Mutations in a minibinder against a Dyadobacter DUF4440 protein

The starting design, a 64-residue helical minibinder, sat with its first helix against the strands, loops and a helix of the target, a DUF4440 domain-containing protein from Dyadobacter. All structures and binding effects described here were predicted by computation, and none was measured.

Target sequence: MKQLMTIFLLAIATTAFAQNNPPQPIDGTDCSNLFFKALLEEDANAISGLISNDFTVTNFNGSTIDARALQQAVTQGYIIVDSGMLTGTRTRTYGDVAIVQGIWNVSARIQNNGFNGDVAYTSVCMRSGGNWRVVTVQLTPAQ

Starting binder sequence: SRARKFKGLDEAGREVLAFLLDLYLTLSGFSDSAFEAAEKFVEENVDEEDRAEFKRLIESYKAQ

Computed backbone of the complex, before any changes:
Amino acid sequence: MKQLMTIFLLAIATTAFAQNNPPQPIDGTDCSNLFFKALLEEDANAISGLISNDFTVTNFNGSTIDARALQQAVTQGYIIVDSGMLTGTRTRTYGDVAIVQGIWNVSARIQNNGFNGDVAYTSVCMRSGGNWRVVTVQLTPAQ
Amino acid sequence: SRARKFKGLDEAGREVLAFLLDLYLTLSGFSDSAFEAAEKFVEENVDEEDRAEFKRLIESYKAQ
Repeated sequence: MKQLMTIFLLAIATTAFAQNNPPQPIDGTDCSNLFFKALLEEDANAISGLISNDFTVTNFNGSTIDARALQQAVTQGYIIVDSGMLTGTRTRTYGDVAIVQGIWNVSARIQNNGFNGDVAYTSVCMRSGGNWRVVTVQLTPAQ
Repeated sequence: SRARKFKGLDEAGREVLAFLLDLYLTLSGFSDSAFEAAEKFVEENVDEEDRAEFKRLIESYKAQ
């Protein structure tokens, strides 16, 4: 019993260590999902590894921020994502480009001002040099 | 605690604030209380030299 548990824990630990090395997204869907997960976890380092140098995110009114501005917003805690479930995720893949669309059910705060809603998202992910990265995200209110 | 993080905004910081105000007001349903909270936030957390820009932005959502 203890011997089998020890062997099992060692195998799990080996798998976990492989998973914990900055994992490459396995496809465009995974890349987009990990990006939203990194926002939820406030993980600026993960975000940096998941977005392209020319990344943009465009909001409802057409306002746009780039990779540096997004990383600053996360690092400085300008926005805190309290919960963010992804539903209805669908992906169309065209070689090295993936278009990932779904609904982001988000609850967040800007300092003490909380808000929540459903946000339709479109993520464009690109594989370059064997690595998937998010190139752009468009956000639209879904009510 | 975080009252000063929107002080001394550079260009990227102004873009982030505009982005966040759009997100906040829209998902809050453009309610009177959301506008009041956004205006109070700008008054309390944004340097005087930048306030007029963000007050105009907030007002632009009220116009129809």

Along that first helix, binder Ala12 and Val16 rested on target Ala69, and Leu20 met target Tyr78, Ile79 and Ile110. Binder Phe19 and Asp22 engaged the target's Val57 to Ile65 stretch, while Leu23, Tyr24, Thr26 and Leu27 covered the surface around target Phe60 and Phe115. The binder's N-terminal loop and other helices touched the edges of the site.

Trial 1. Serine in place of binder Phe6 and valine in place of Tyr24, versus the starting design: predicted binding was much weaker. Loop residue Phe6 had leaned on target Tyr78, whereas serine made no lasting contact. In the first helix, Val24 kept target Phe115 but exchanged Asn113 for Ile110, and binder Asn45 lost its hydrogen bond to target Gln111. Removing either aromatic ring could have left nonpolar surface uncovered. Neither mutation was kept.

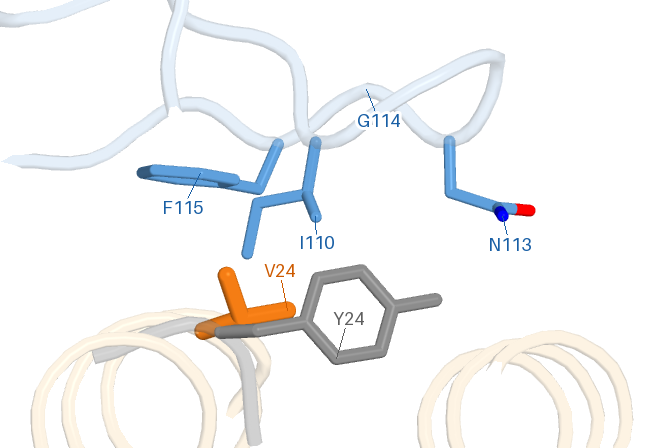
Valine (orange) in place of binder Tyr24 (gray), with target Ile110, Asn113, Gly114 and Phe115 (blue). These views use one predicted model apiece and draw its polar contacts as dashes; the text counts only contacts that most of the models share.

Trial 2. Isoleucine in place of binder Ala3 and phenylalanine in place of Glu15 severely compromised predicted affinity. Ala3, in the loop, had only grazed target Gln111, and Glu15, in the first helix, had grazed target Ile65. The variant could not be placed reliably, so no new contacts explained why these larger, nonpolar side chains fared poorly. Both were discarded.

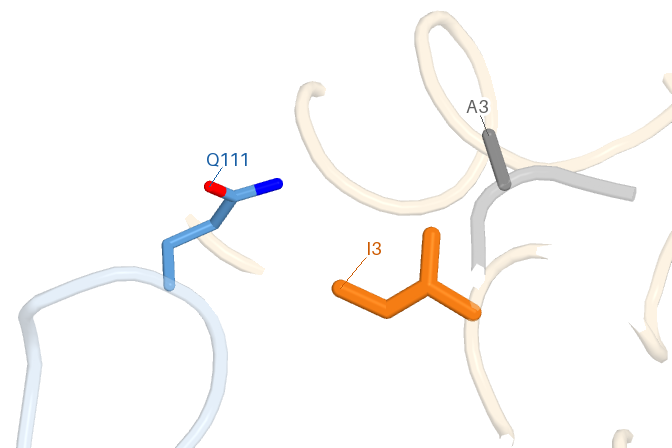
Isoleucine in place of binder Ala3, with target Gln111.

Trial 3. For methionine in place of binder Leu23 and aspartate in place of Asn45, predicted binding was higher. Met23 retained leucine's partners, target Phe60 and Phe115, and its flexible, sulfur-containing chain may have fitted those rings better. In the second helix, Asp45 touched target Gln111 without the earlier hydrogen bond. Binder Leu9 gained contact with target Tyr78, while Phe19 lost target Thr58. Neither mutation could be credited alone, and both entered the best design so far.

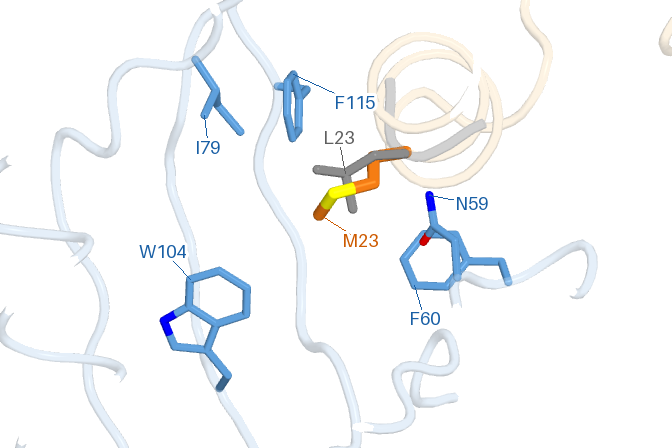
Methionine in place of binder Leu23, with target Asn59, Phe60, Ile79, Trp104 and Phe115.

Trial 4. Tyrosine in place of binder Phe19 and alanine in place of Leu27, versus the best design so far: modelled binding was far weaker. Phe19 had nestled against target Val57, Asn59 and Ile65, with a backbone hydrogen bond to Asn59, and Leu27 had covered target Phe60, Phe115, Asn116 and Val119. No dependable arrangement emerged. A buried hydroxyl or a cavity left by alanine could each have been costly, and the pair was dropped.

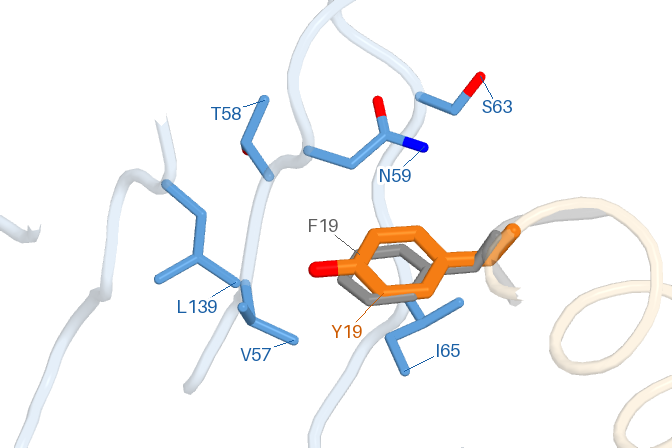
Tyrosine in place of binder Phe19, with target residues including Val57, Asn59, Ile65 and Leu139.

Trial 5. Glutamate in place of binder Ala3 and tyrosine in place of Leu9 compromised computed affinity. Both lay in the N-terminal loop. Position 3 had no regular partner before or after, while Tyr9 merely brushed target Tyr78, against which leucine had rested. The rigid ring may have fitted less well there. Neither was retained.

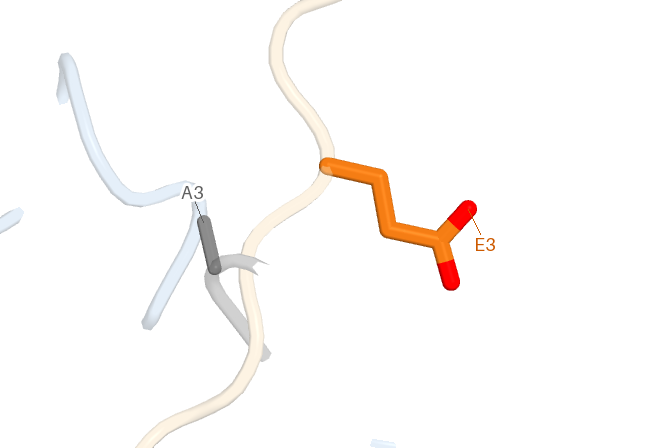
Glutamate in place of binder Ala3, with the old binder laid onto the new pose and no target residue near enough to draw.

Trial 6. For glutamine in place of binder Arg4 and glutamate in place of Leu9, predicted binding was much lower. Position 4 lost its backbone hydrogen bond to target Gln111, and the charged Glu9 made no stable contact with target Tyr78. Binder Phe6 also left target Ile110, and Asp22 lost its hydrogen bond to target Asn59, suggesting that the disturbance spread beyond the loop. The pair was set aside.

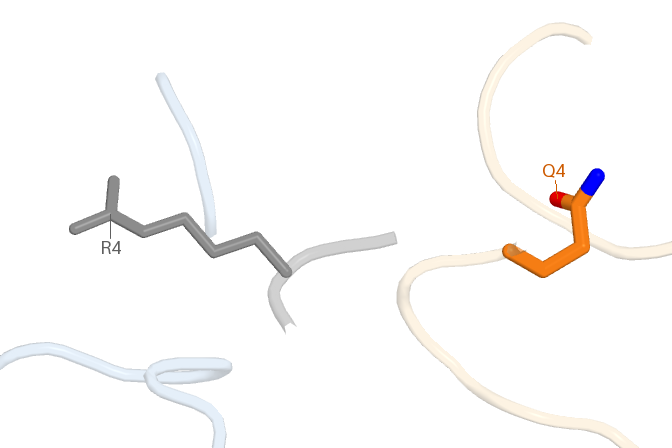
Glutamine in place of binder Arg4, with the old binder laid onto the new pose and no target residue within drawing range.

Trial 7. Serine in place of binder Leu9 and phenylalanine in place of Leu27, versus the best design so far: expected binding was far weaker. Ser9 no longer reached target Tyr78. Phe27 kept leucine's partners and added target Gly117, Asp118 and Pro141, but the Phe6 and Asp22 interactions lost in trial 6 disappeared again. That recurrence suggested a role for Leu9 in seating the binder, although it was never mutated alone. Both mutations were dropped.

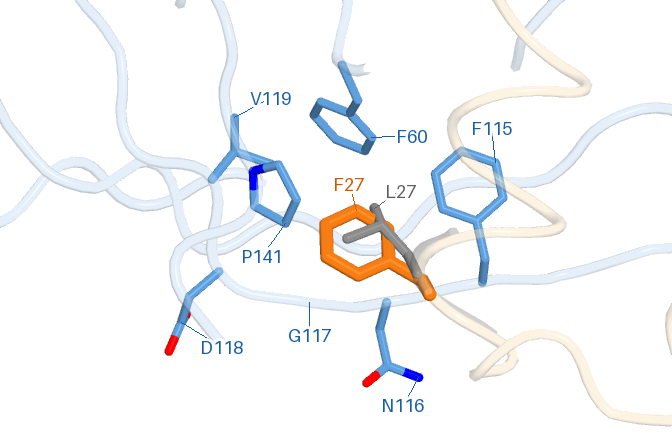
Phenylalanine in place of binder Leu27, with target Phe60, Phe115 through Val119, and Pro141.

Trial 8. Methionine in place of binder Glu15 and asparagine in place of Leu27 sharply reduced predicted affinity. Glu15 had only skimmed target Ile65, whereas Leu27 had lain against target Phe60, Phe115 and Val119. The binder's position became uncertain. A polar amide would plausibly suit that greasy patch poorly, though Met15 may have contributed. Neither was carried forward.

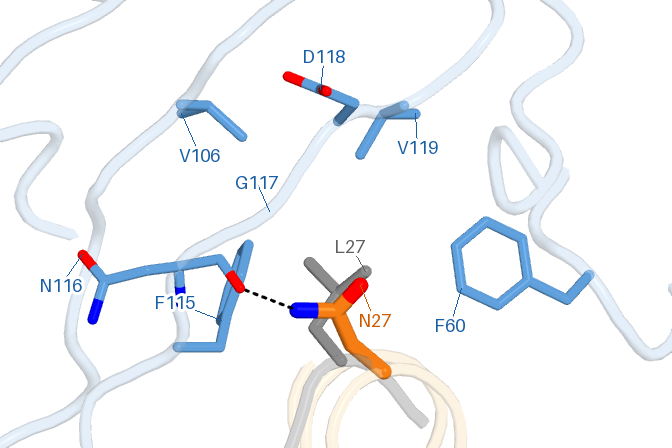
Asparagine in place of binder Leu27, with target residues including Phe60, Val106, Phe115 and Val119.

Trial 9. For glutamine in place of binder Asp10 and histidine in place of Phe19, modelled binding was much lower. Loop residue Asp10 had hydrogen-bonded to target Gln72, and Phe19 had sat against target Val57 and Ile65. No trustworthy pose was obtained, and the pair was discarded. Histidine, like tyrosine earlier, added polarity at position 19, hinting that this site preferred a wholly nonpolar ring.

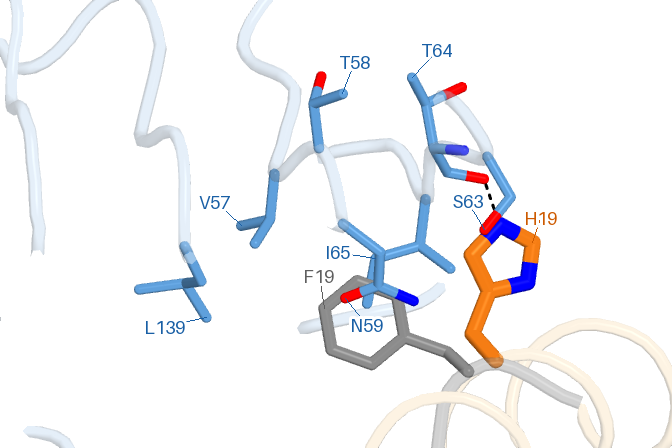
Histidine in place of binder Phe19, with target residues including Val57, Asn59, Ile65 and Leu139.

Trial 10. Alanine in place of binder Val16 and leucine in place of Phe41, versus the best design so far: predicted binding was stronger. Ala16 kept target Ala69 and Tyr78 but gave up Ala73. In the second helix, Leu41 kept target Ile110 but gave up Gln111. Binder Ala12 now reached target Arg68, and Glu15 came near the like-charged target Asp66. The smaller side chains may have let the first helix settle closer, though their effects were not separated. Both joined the best design so far.

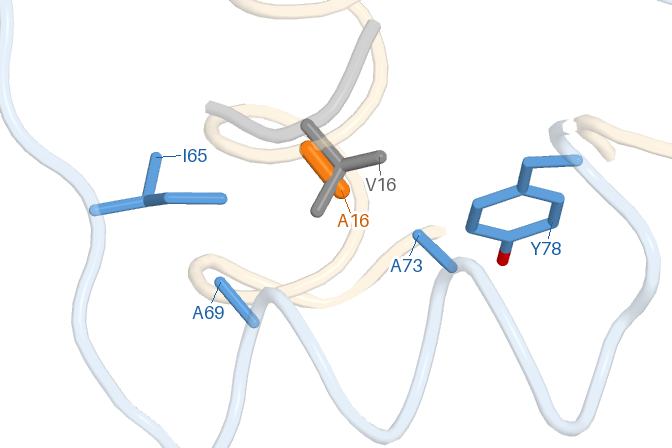
Alanine in place of binder Val16, with target Ile65, Ala69, Ala73 and Tyr78.

Trial 11. Glutamine in place of binder Glu15 and serine in place of Met23 largely spared predicted affinity. Neutral Gln15 removed the like-charge pairing with target Asp66. Ser23 lost target Phe60 but kept Phe115 and formed a hydrogen bond to target Asn59. These polar gains may have offset the lost nonpolar contact. The best design so far was unchanged.

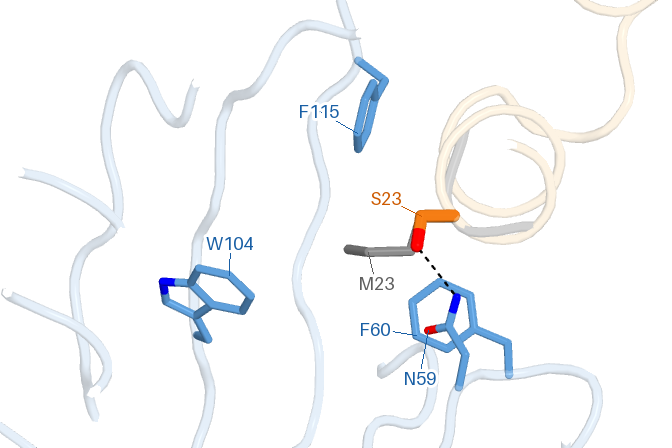
Serine in place of binder Met23, with target Asn59, Phe60, Trp104 and Phe115.

Trial 12. For alanine in place of binder Arg2 and glutamate in place of Tyr61, computed binding was roughly steady. The loop lost Arg2's contact with target Gln111, which instead hydrogen-bonded to binder Asp45. In the third helix, Glu61 only grazed target Asn61, to which tyrosine had hydrogen-bonded. These peripheral interactions appeared dispensable or replaceable, but neither mutation was adopted.

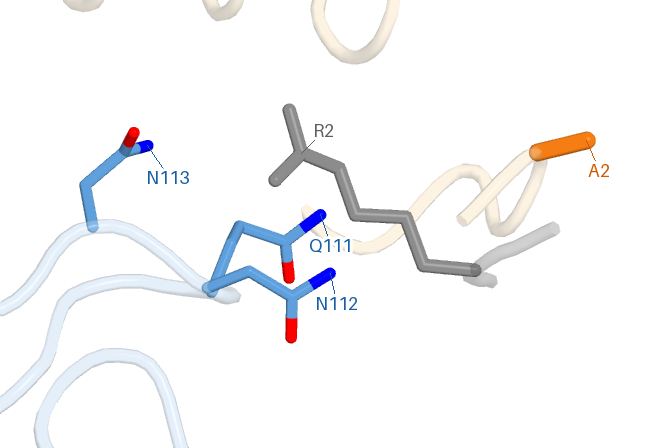
Alanine in place of binder Arg2, with target Gln111, Asn112 and Asn113.

Trial 13. Phenylalanine in place of binder Tyr24 and phenylalanine in place of Lys55, versus the best design so far: predicted binding was about equivalent. Phe24 kept target Asn113 and Phe115 while losing Ile110, so the hydroxyl seemed unnecessary. Position 55, in the third helix, stayed clear of the target with either residue. Neither mutation was kept.

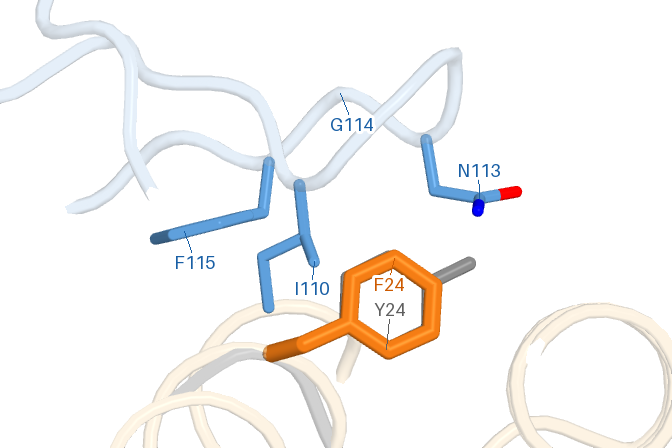
Phenylalanine in place of binder Tyr24, with target Ile110, Asn113, Gly114 and Phe115.

Trial 14. Valine in place of binder Leu9 and glutamate in place of Ala12 compromised modelled affinity. Val9 touched target Tyr78 only lightly, as leucine by then did. Glu12 formed a salt bridge with target Arg68 but also approached the negative Asp66. Binder Asp10 lost its hydrogen bond to target Gln72, and Ala16 left target Ala69. Repulsion and added bulk may have outweighed the salt bridge, and the pair was dropped.

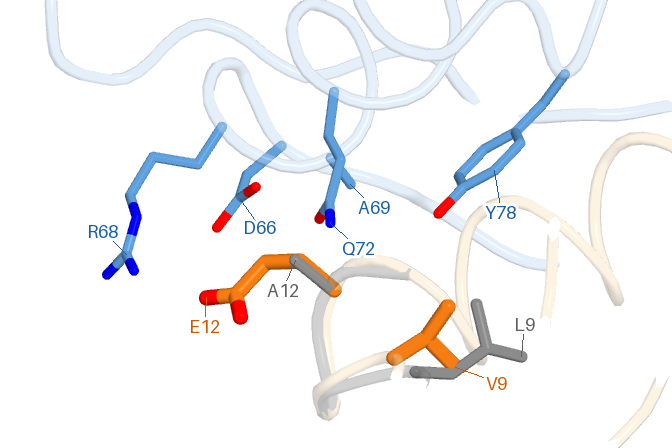
Glutamate in place of binder Ala12 and valine in place of Leu9, with target Asp66, Arg68, Ala69, Gln72 and Tyr78.

Trial 15. For methionine in place of binder Leu9 and phenylalanine in place of Leu27, predicted binding was lower. Met9 pressed more fully against target Tyr78, and Phe27 added target Gly117. However, binder Asp22 lost its hydrogen bonds to the backbone of target Phe60 and Asn61, gaining another with Asn61, and Thr26 left target Pro141. The larger ring may have nudged the helix, but trial 7 had not shown these same losses, so the cause remained uncertain. Neither was retained.

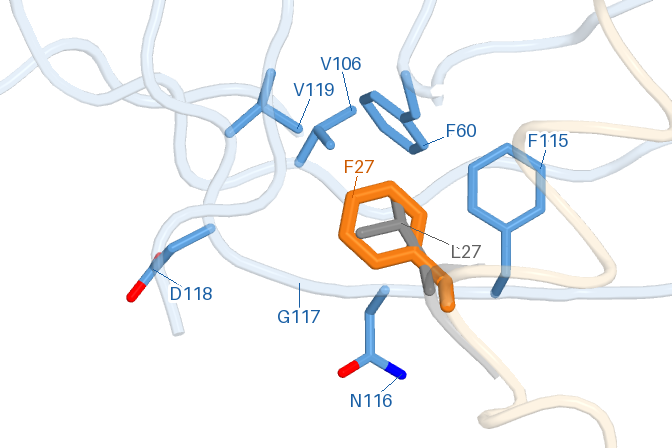
Phenylalanine in place of binder Leu27, with target residues including Phe60, Phe115, Gly117 and Val119.

Trial 16. Glutamine in place of binder Lys5 and asparagine in place of Asp10, versus the best design so far: expected binding was about equivalent. In the loop, Gln5 settled against target Tyr78, which lysine had only brushed. Asn10 kept the hydrogen bond to target Gln72 but lost the salt bridge to Arg68, which was evidently either minor or compensated. Neither mutation was adopted.

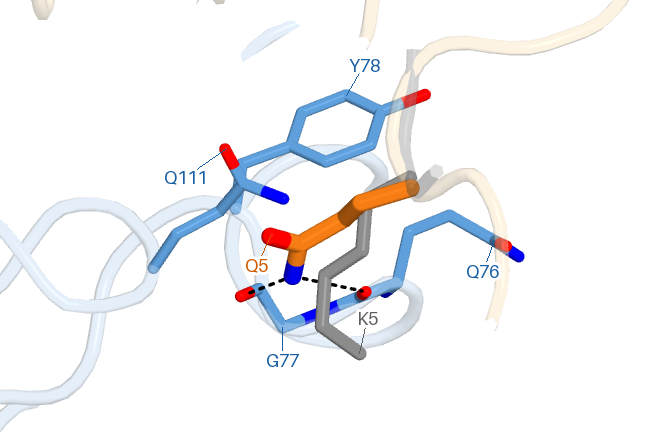
Glutamine in place of binder Lys5, with target Gln76, Gly77, Tyr78 and Gln111.

The best design overall came from trial 10 and carried Ala16, Met23, Leu41 and Asp45. It was predicted to bind far better than the start, with a confidently modelled interface.

Final binder sequence: SRARKFKGLDEAGREALAFLLDMYLTLSGFSDSAFEAAEKLVEEDVDEEDRAEFKRLIESYKAQ

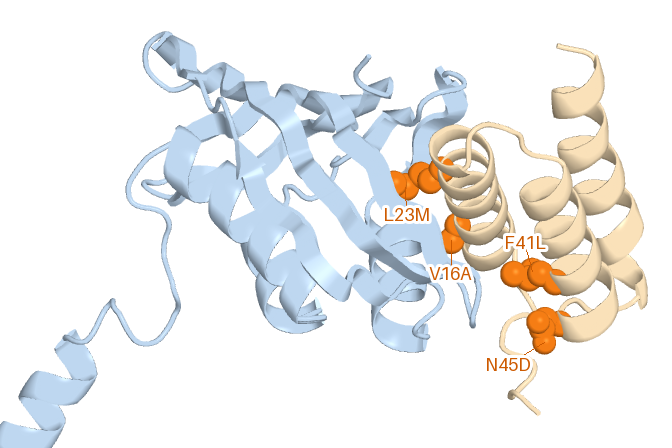
The final complex, with the target in pale blue, the binder in pale orange and side chains differing from the start as orange spheres.

The predictions favored a mainly nonpolar first helix, although paired mutations left each preference an inference. They favored binder Phe19 against target Val57 and Ile65, and Leu27 against target Phe60, Phe115 and Val119. An aromatic ring suited binder position 24, and position 23 accommodated methionine or a hydrogen-bonding serine. Alanine suited binder positions 12 and 16, facing target Ala69, and leucine suited position 41, beside target Ile110. Near target Tyr78, the predictions favored keeping binder Phe6 and Leu9. Binder Leu20 and Asp22, never mutated, supplied central nonpolar contact and hydrogen bonds to target Asn59 through Asn61, respectively.

The predictions disfavored variants with polar rings at binder position 19, smaller or bulkier replacements for Leu27, large nonpolar residues at position 15, or glutamate at position 12 near target Asp66. An added contact or salt bridge did not by itself improve predicted binding.